# Antibody Fv substitutions at an interface with bacterial acylphosphatase

The target is a bacterial acylphosphatase.

Target sequence: MIAKHLILSGRVQGVGFRDWMVTRARRLALAGWVRNRADGTLEALVAGDAPAVEELLRACRRGPPLADVTDIVETFAEPPAEPGFVKRATG

Starting Fv, numbered sequentially along each chain: VH: EVQLVQSGRGLVRPGGSLRLSCAASGFTFSNSAMSWVRQGPGMGLEWVSTILMDEDFTYYVDSVKGRFTISRDNSKDTLFLHMTSLRAEDTAVYYCAKGLGEFNPSRDFSSWGQGTLVTVSS VL: DIVMTQSPSTLSASVGDRVTITCRASQSIYNWLAWYQQKPGKAPKLLMYKSSSLHTGVPSRFSGSGSGTEFTLTISSLQTDDFATYYCQKTYYVPLTFGPGTKVEIK

Co-folded model of the target and the binder:
């Protein structure tokens, strides 16, 4: 089991990325959350079985059709306290 | 109400093959991870395999890797376990199980099938 | 791999007794632990999830506690319906390993 904190840069807000990520993460049985940042980036915590986390990361390189991801910063993190994958308020 | 109805029992010789099925109703099958758990005679529970909502993601206990294949047909709300190269130690009651709620990664098995006895003997 | 153990293996108790069953994980599993009750010839029944959350329809005499590597299931006042075998399980991520079980018998 692994948990990763992600910061996505590029055209990642206003393109349906949060809803897209929630849908995919839930189908992969991943826990965590995703939110917009005030600086224009997208922030997420993603945790679960390593193959499923790796698949979400791979998919995030492309994102939803209107996204243009220029960079993803990954760091290992502690898993979330709660099950499920949700959107969070802008932070 | 959630129901998981399993196929009938199987008797096979060592090296044989068998396919178990588990028909689901009372919930959105495609939104739940599904699992198989077995229990040998007089033994405890052993997790065998899990398949996610994304069908390409399957997991197995080490003792069955390469011999067992979990699969699902979401159009028929049915879970399968294809068992090959069966051994005497695979003799057990096999339960299908559903996790608590939809899209729940915890896989706390809230609903169970009635069990299918699989006997592997000469 | 994470090893799950339970103690005691068997216990004898009378109706009305307070019963405590312990489950230990060889590494921290946070609070990702479920408890099940099983009677002979029947499928297991979920009692607790996330260590301390009571599953719907389970009597309030059942409670769970613990995090990290040590967990307990407590029955505050044992009833005749509670004579069964109890299993803990590491949940959330594979392998979804069960403990070996604790059999609660009538004294």
């Amino acid at each position: 089991m692994i948990a990763k904190h992600l910061i996505l840069s590029g055209r990642v807000q206003g393109v349906g990325f949060r809803d897209w990520m929630v849908t995919r993460a839930r189908r992969l049985a991943l826990a965590g959350w995703v939110r917009n940042r005030a600086d224009g980036t997208l922030e997420a915590l993603v945790a679960g079985d390593a193959p499923a986390v790796e698949e979400l990361l791979r998919a995030c390189r492309r994102g939803p059709p209107l996204a243009d991801v220029t960079d993803i910063v990954e760091t290992f993190a502690e898993p979330p306290a709660e099950p499920g994958f949700v959107k969070r308020a802008t932070g | 109400e959630v129901q998981l109805v399993q196929s009938g029992r199987g008797l096979v010789r060592p090296g044989g093959s068998l396919r178990l099925s588990c028909a689901a109703s009372g919930f959105t099958f495609s939104n739940s991870a599904m699992s198989w758990v077995r229990q040998g005679p007089g033994m405890g529970l052993e997790w065998v395999s899990t398949i996610l909502m994304d069908e390409d993601f399957t997991y197995y206990v080490d003792s069955v890797k390469g011999r067992f294949t979990i699969s699902r047909d979401n159009s028929k709300d049915t879970l399968f376990l294809h068992m090959t190269s069966l051994r005497a130690e695979d003799t057990a009651v096999y339960y299908c199980a559903k996790g608590l709620g939809e899209f729940n990664p915890s896989r706390d098995f809230s609903s169970w099938g009635q069990g299918t006895l699989v006997t592997v003997s000469s | 791999d994470i090893v799950m153990t339970q103690s005691p293996s068997t216990l004898s108790a009378s109706v009305g007794d307070r019963v405590t069953i312990t489950c230990r994980a060889s590494q921290s599993i946070y609070n990702w632990l479920a408890w099940y009750q099983q009677k002979p010839g029947k499928a297991p029944k979920l009692l607790m999830y996330k260590s301390s959350s009571l599953h719907t329809g389970v009597p309030s005499r059942f409670s769970g506690s613990g995090s990290g590597t040590e967990f307990t299931l407590t029955i505050s006042s044992l009833q005749t319906d509670d004579f069964a075998t109890y299993y803990c399980q590491k949940t959330y991520y594979v392998p979804l390993t069960f403990g070996p079980g604790t059999k609660v018998e009538i004294k």

All structures and effects on binding are computed estimates, and none has been tested experimentally.

## CDR-H2 and the CDR3 loops

With the starting Fv as the reference, heavy F57L with light Y93E is predicted to reduce affinity sharply. In the reference, heavy F57 lies against target L28, P51, A52 and E55, and light Y93 against target M1. The mutant cannot be placed reliably on the target, so its contacts are unknown and neither substitution can be singled out.

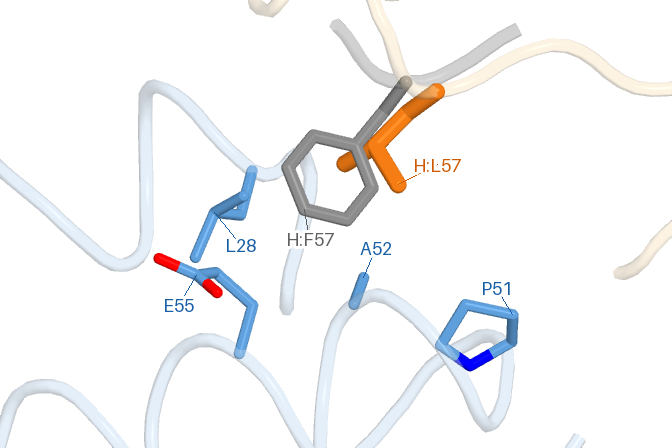
Heavy F57L near target L28, P51, A52 and E55, with the old side chain gray, the new one orange and target residues blue. Each close-up shows one of several predicted models, with close polar atoms joined by dashes; a bond that most other predictions lack is treated as absent in the text.

If heavy P105A and light Y92I/Y93E are made, binding is likely to be better. Heavy P105 touches target A29, L30 and P83, whereas A105 touches L30 and A31 and forms a backbone-to-backbone hydrogen bond with P83. Alanine has the amide hydrogen that proline lacks, which may explain this bond. Light I92 gives up the tyrosine's contacts with target A31 and the A47 backbone to pack against M1, and light E93 adds a hydrogen bond to the M1 backbone. All three substitutions enter the reference.

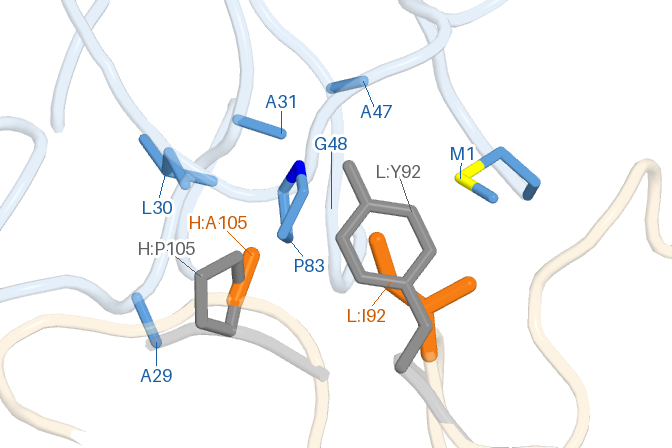
Heavy P105A and light Y92I near target M1, A29, L30, A31, A47 and P83.

Predicted affinity after light E93L/V94Y is greatly reduced, and no dependable binding geometry emerges. Leucine lacks the carboxylate available to light E93 near the target's N-terminus. Tyrosine may also be too bulky where light V94 packs against target D49 and hydrogen-bonds to it through the backbone.

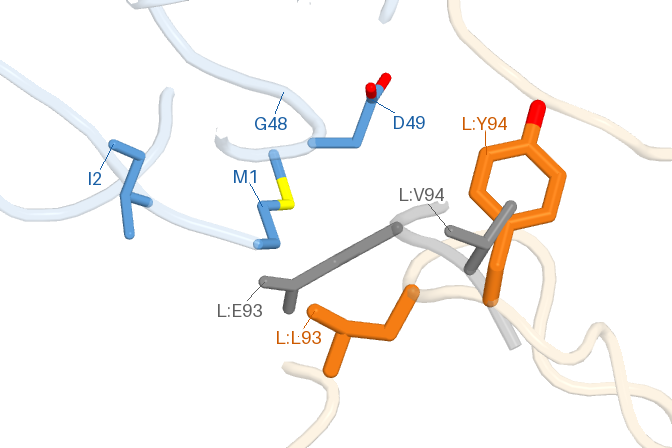
Light E93L/V94Y near target M1, I2, G48 and D49.

## Around target A29, M1 and D49

The heavy A33T/G99P mutant is expected to bind more strongly than the reference. Neither original residue contacts the target consistently. Heavy T33 only grazes target A29, heavy P99 stays out of contact, and heavy L52 loses its contact with A29. The contacts do not explain the gain, although proline might stiffen CDR-H3. This mutant becomes the reference.

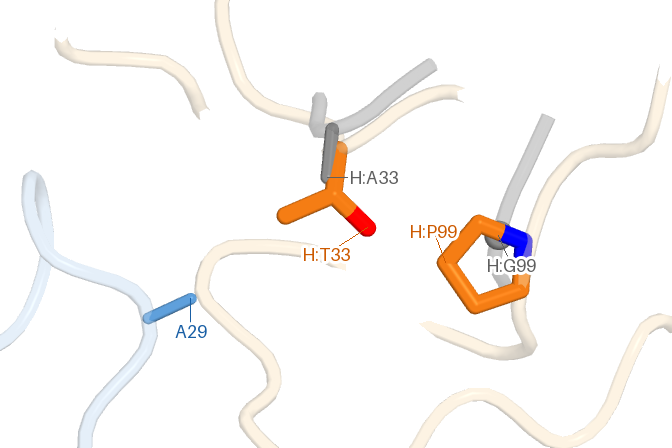
Heavy A33T/G99P near target A29.

For heavy L52V with light W32M, the prediction is much weaker binding, with no reliable placement on the target. Heavy L52 packs against target L28, and light W32 spans target M1, A81, E82 and P83. A shorter valine and a flexible methionine probably cover these surfaces less well than leucine and a broad indole ring.

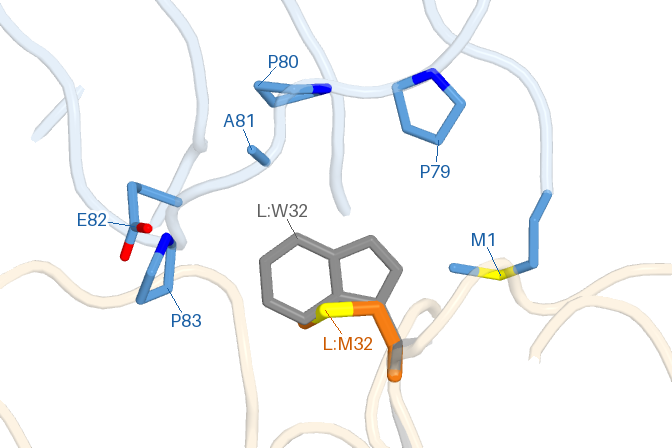
Light W32M, overlaid on the reference pose, near target M1 and P79 to P83.

Heavy R107K with light I92P is a strongly affinity-reducing change in the model. Heavy K107 keeps the salt bridge to target D49, and light P92 still touches target M1. Nearby, light Y30, W32 and E93 lose contact with target M1, A81 and G48, respectively, though light K50 and E93 gain hydrogen bonds to the target backbone. Proline may distort CDR-L3, but its effect is not separable from the lysine's.

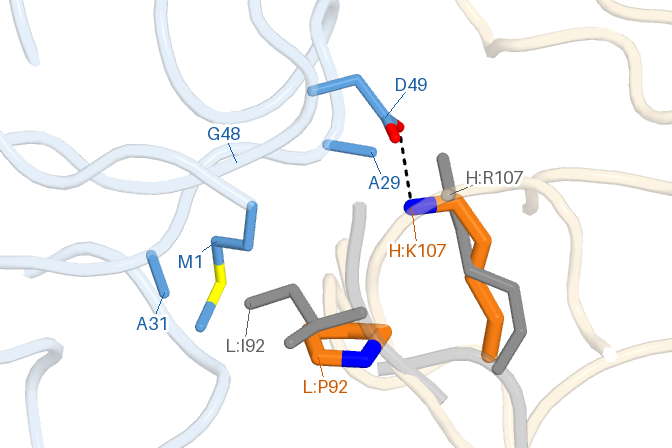
Light I92P and heavy R107K near target M1, A29, A31, G48 and D49.

## The target helices and the D49 loop

With heavy F57I/N104Q, binding is likely to be comparable to the reference. Heavy I57 keeps only a glancing contact with target L28, and heavy D54 loses its backbone hydrogen bond to target R27. Heavy Q104 meets target P83 as the asparagine does. The aromatic ring at heavy 57 thus appears dispensable here, which leaves the F57L/Y93E result unexplained. The reference is kept.

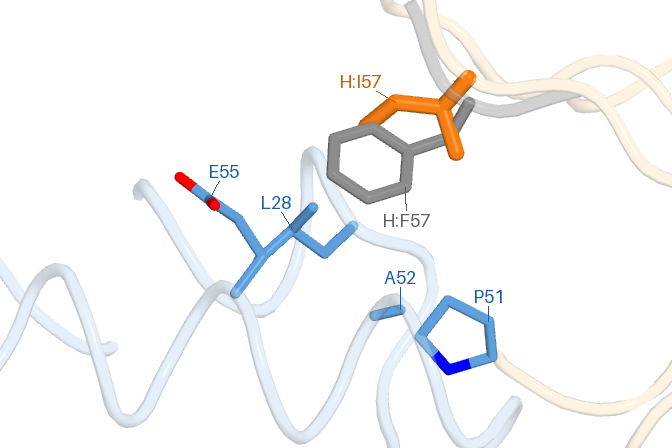
Heavy F57I near target L28, P51, A52 and E55.

Modeled affinity after light I29R/V94F is far lower. Light I29 packs against target M1, whereas the charged R29 finds no steady partner. Light F94 still touches target D49 but loses the backbone hydrogen bond, and light W32 and E93 lose contact with target M1 and G48. Both mutants with an aromatic residue at light 94 fare badly, suggesting limited room, though each carries a second substitution.

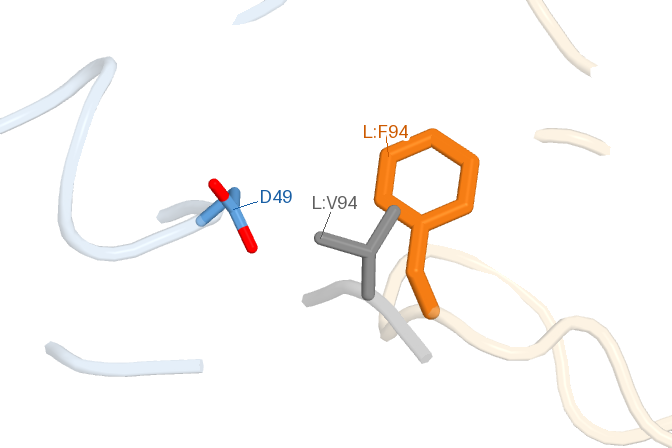
Light V94F near target D49.

The heavy E55G/G101F mutant is predicted to bind more strongly than the reference. Neither position contacts the target consistently, before or after, so any effect is presumably indirect. Heavy D54 exchanges its backbone hydrogen bond with target R27 for a salt bridge, and heavy S106 and light I92 gain contact with target P83, while heavy F57 loses target A52. Glycine may give CDR-H2 the freedom to form this ion pair. Both substitutions join the reference.

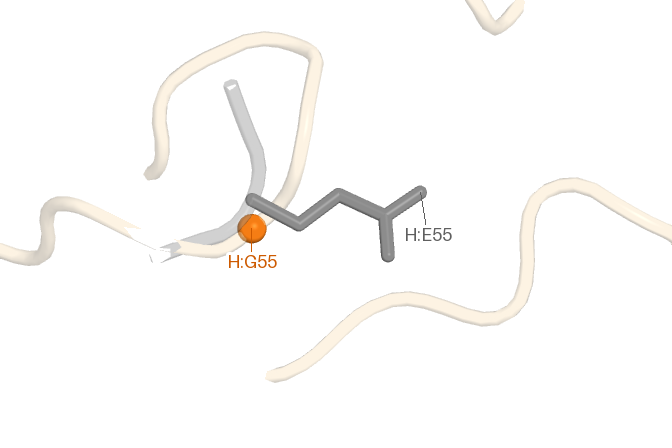
Heavy E55G, with no target residue close enough to be drawn.

For heavy N104D with light I92S, the computed outcome is much weaker binding. Heavy D104 still touches target P83, but brings a negative charge near the acidic target E82. Light I92 packs against target M1 and P83, whereas the small, polar S92 only brushes M1. Lost hydrophobic packing and charge repulsion are both plausible causes.

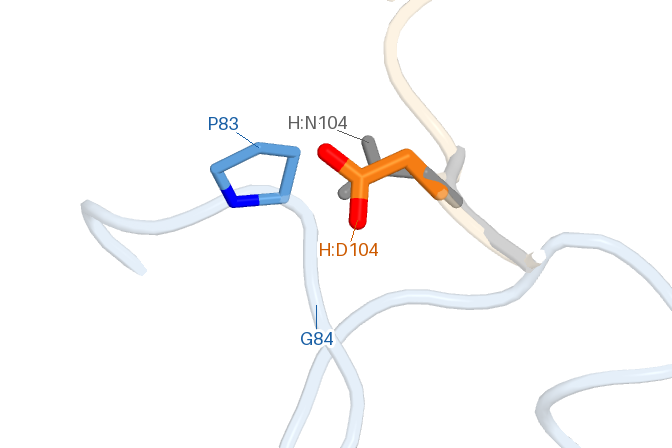
Heavy N104D near target P83 and G84.

Heavy T33I/Y59R is predicted to be a strongly affinity-reducing change. Heavy I33 packs more fully against target A29, but heavy M53 loses that contact. Heavy R59 replaces the tyrosine's packing on target D49 and P51 with a salt bridge to D49, and light Y30 and W32 lose target M1. With heavy R107 paired to D49 in the reference, a second cation may add too little to offset the lost packing.

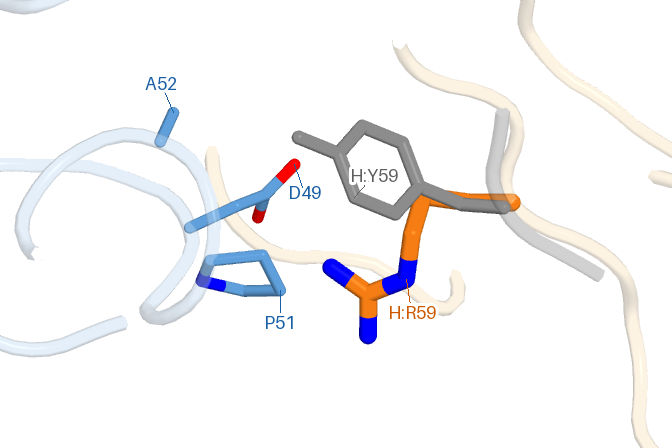
Heavy Y59R near target D49, P51 and A52.

If heavy T33S/Y59A is made, binding is likely to be poorer, though the drop is smaller than for T33I/Y59R. Neither shortened side chain contacts the target steadily, and light E93 loses target G48. The two mutants together suggest that the heavy Y59 ring is useful against target D49 and P51, although both also alter heavy 33.

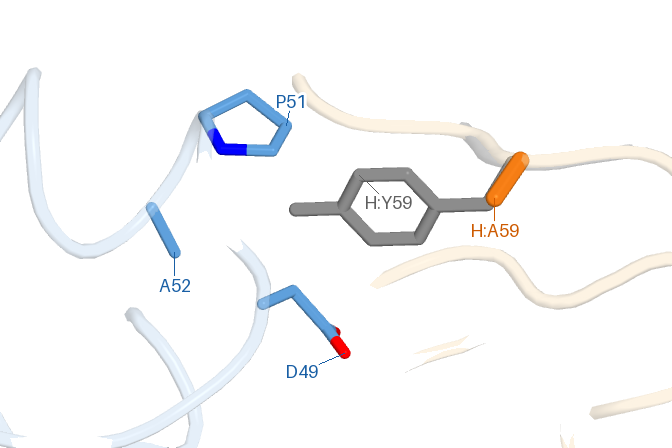
Heavy Y59A near target D49, P51 and A52.

## The target loop from E78 to P83

Predicted affinity after light S28T/K50R is essentially unchanged. Light T28, like the serine, only skims target M1. Light R50 preserves the salt bridge to target E82 and adds contact with P83, so either cation seems adequate. The reference is kept.

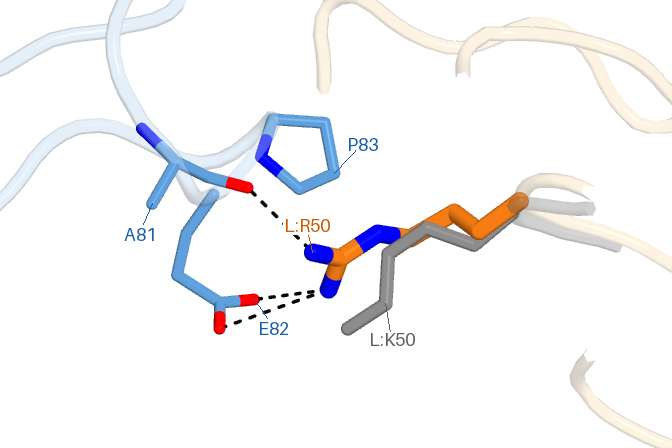
Light K50R near target A81, E82 and P83.

The mutant combining heavy N31G/S106L and light Y30F is expected to bind far more weakly than the reference. Heavy G31 loses a marginal contact with target R27, and heavy L106 remains against target P83. Light F30 retains target P79 but not the tyrosine's contacts with M1 and E78. The missing hydroxyl, crowding by leucine or a more mobile CDR-H1 could each contribute.

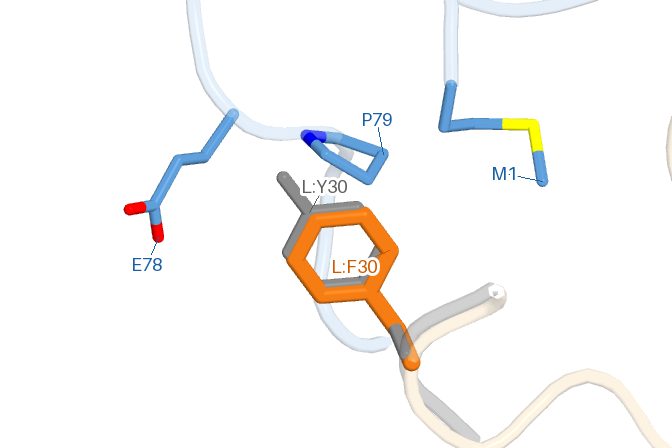
Light Y30F near target M1, E78 and P79.

For heavy F103D/N104D with light Y30W, the prediction is greatly weakened binding, and the complex cannot be modeled with confidence. Heavy F103 rests against target R26 and R27, and aspartate, despite its complementary charge, cannot supply that flat packing surface. Heavy N104D appears again in a poorly scoring mutant, and tryptophan adds bulk beside target M1, E78 and P79. Their separate effects are unresolved.

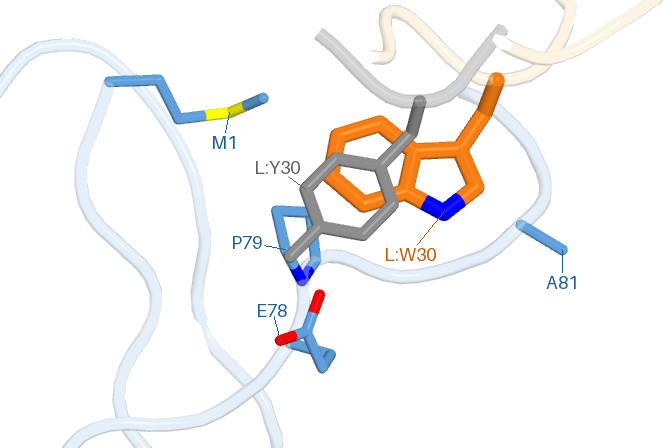
Light Y30W near target M1, E78, P79 and A81.

Heavy N104S with light Y30S is predicted to be affinity-neutral. Heavy S104 only grazes target A29 and P83, and light S30 only P79, while heavy S106 and light I92 lose P83. New hydrogen bonds from heavy N31 to target R27 and from light S28 to the target M1 backbone may compensate. Light Y30 therefore seems replaceable, and its loss alone is unlikely to explain the Y30F and Y30W mutants. The reference is kept.

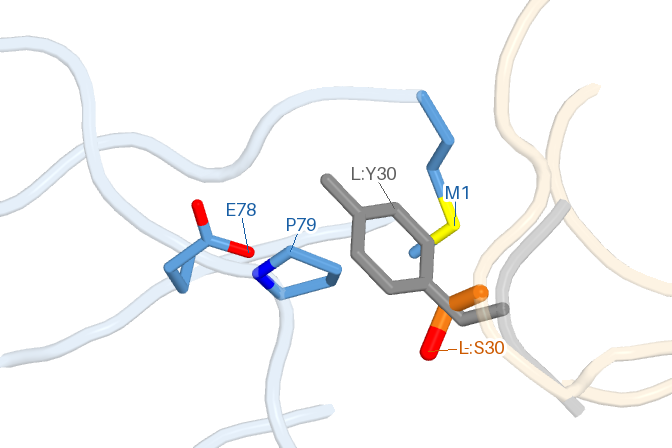
Light Y30S near target M1, E78 and P79.

## The complete interface

The best design carries heavy A33T/E55G/G99P/G101F/P105A and light Y92I/Y93E. It has a confidently modeled interface and is predicted to bind far better than the starting Fv.

Final Fv: VH: EVQLVQSGRGLVRPGGSLRLSCAASGFTFSNSTMSWVRQGPGMGLEWVSTILMDGDFTYYVDSVKGRFTISRDNSKDTLFLHMTSLRAEDTAVYYCAKPLFEFNASRDFSSWGQGTLVTVSS VL: DIVMTQSPSTLSASVGDRVTITCRASQSIYNWLAWYQQKPGKAPKLLMYKSSSLHTGVPSRFSGSGSGTEFTLTISSLQTDDFATYYCQKTIEVPLTFGPGTKVEIK

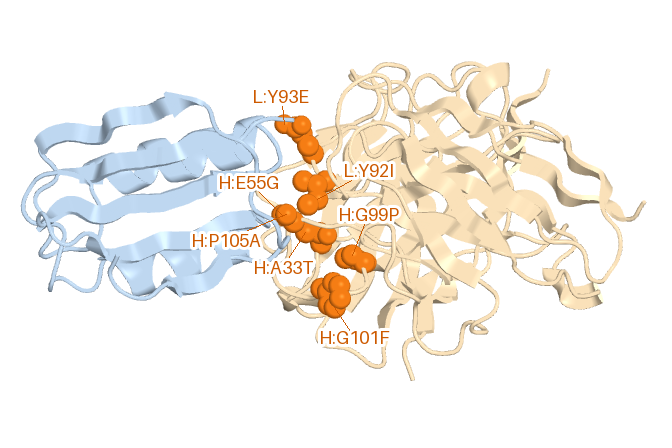
The final complex, with the target pale blue, the binder pale orange and side chains that differ from the start as orange spheres.

The predictions favor mostly nonpolar packing around target M1 and P83, supplied by light I29, W32 and I92, with glutamate at light 93 and alanine at heavy 105, whose backbone bonds to P83. Along the target helices, they favor leucine at heavy 52 against L28 and aromatic rings at heavy 103 against R26 and R27 and at heavy 59 against P51. Complementary charges pair heavy D54 with target R27, heavy R107 with target D49, and a lysine or arginine at light 50 with target E82. Light 94 appears to need a compact side chain, while heavy 57, heavy 104 and light 30 tolerate some replacements. Positions with little or no target contact also seem to matter.

The predictions disfavor aromatics at light 94, proline or serine at light 92, aspartate at heavy 104, and trading packing residues for charged ones. Because every mutant combines substitutions, each of these preferences remains an inference.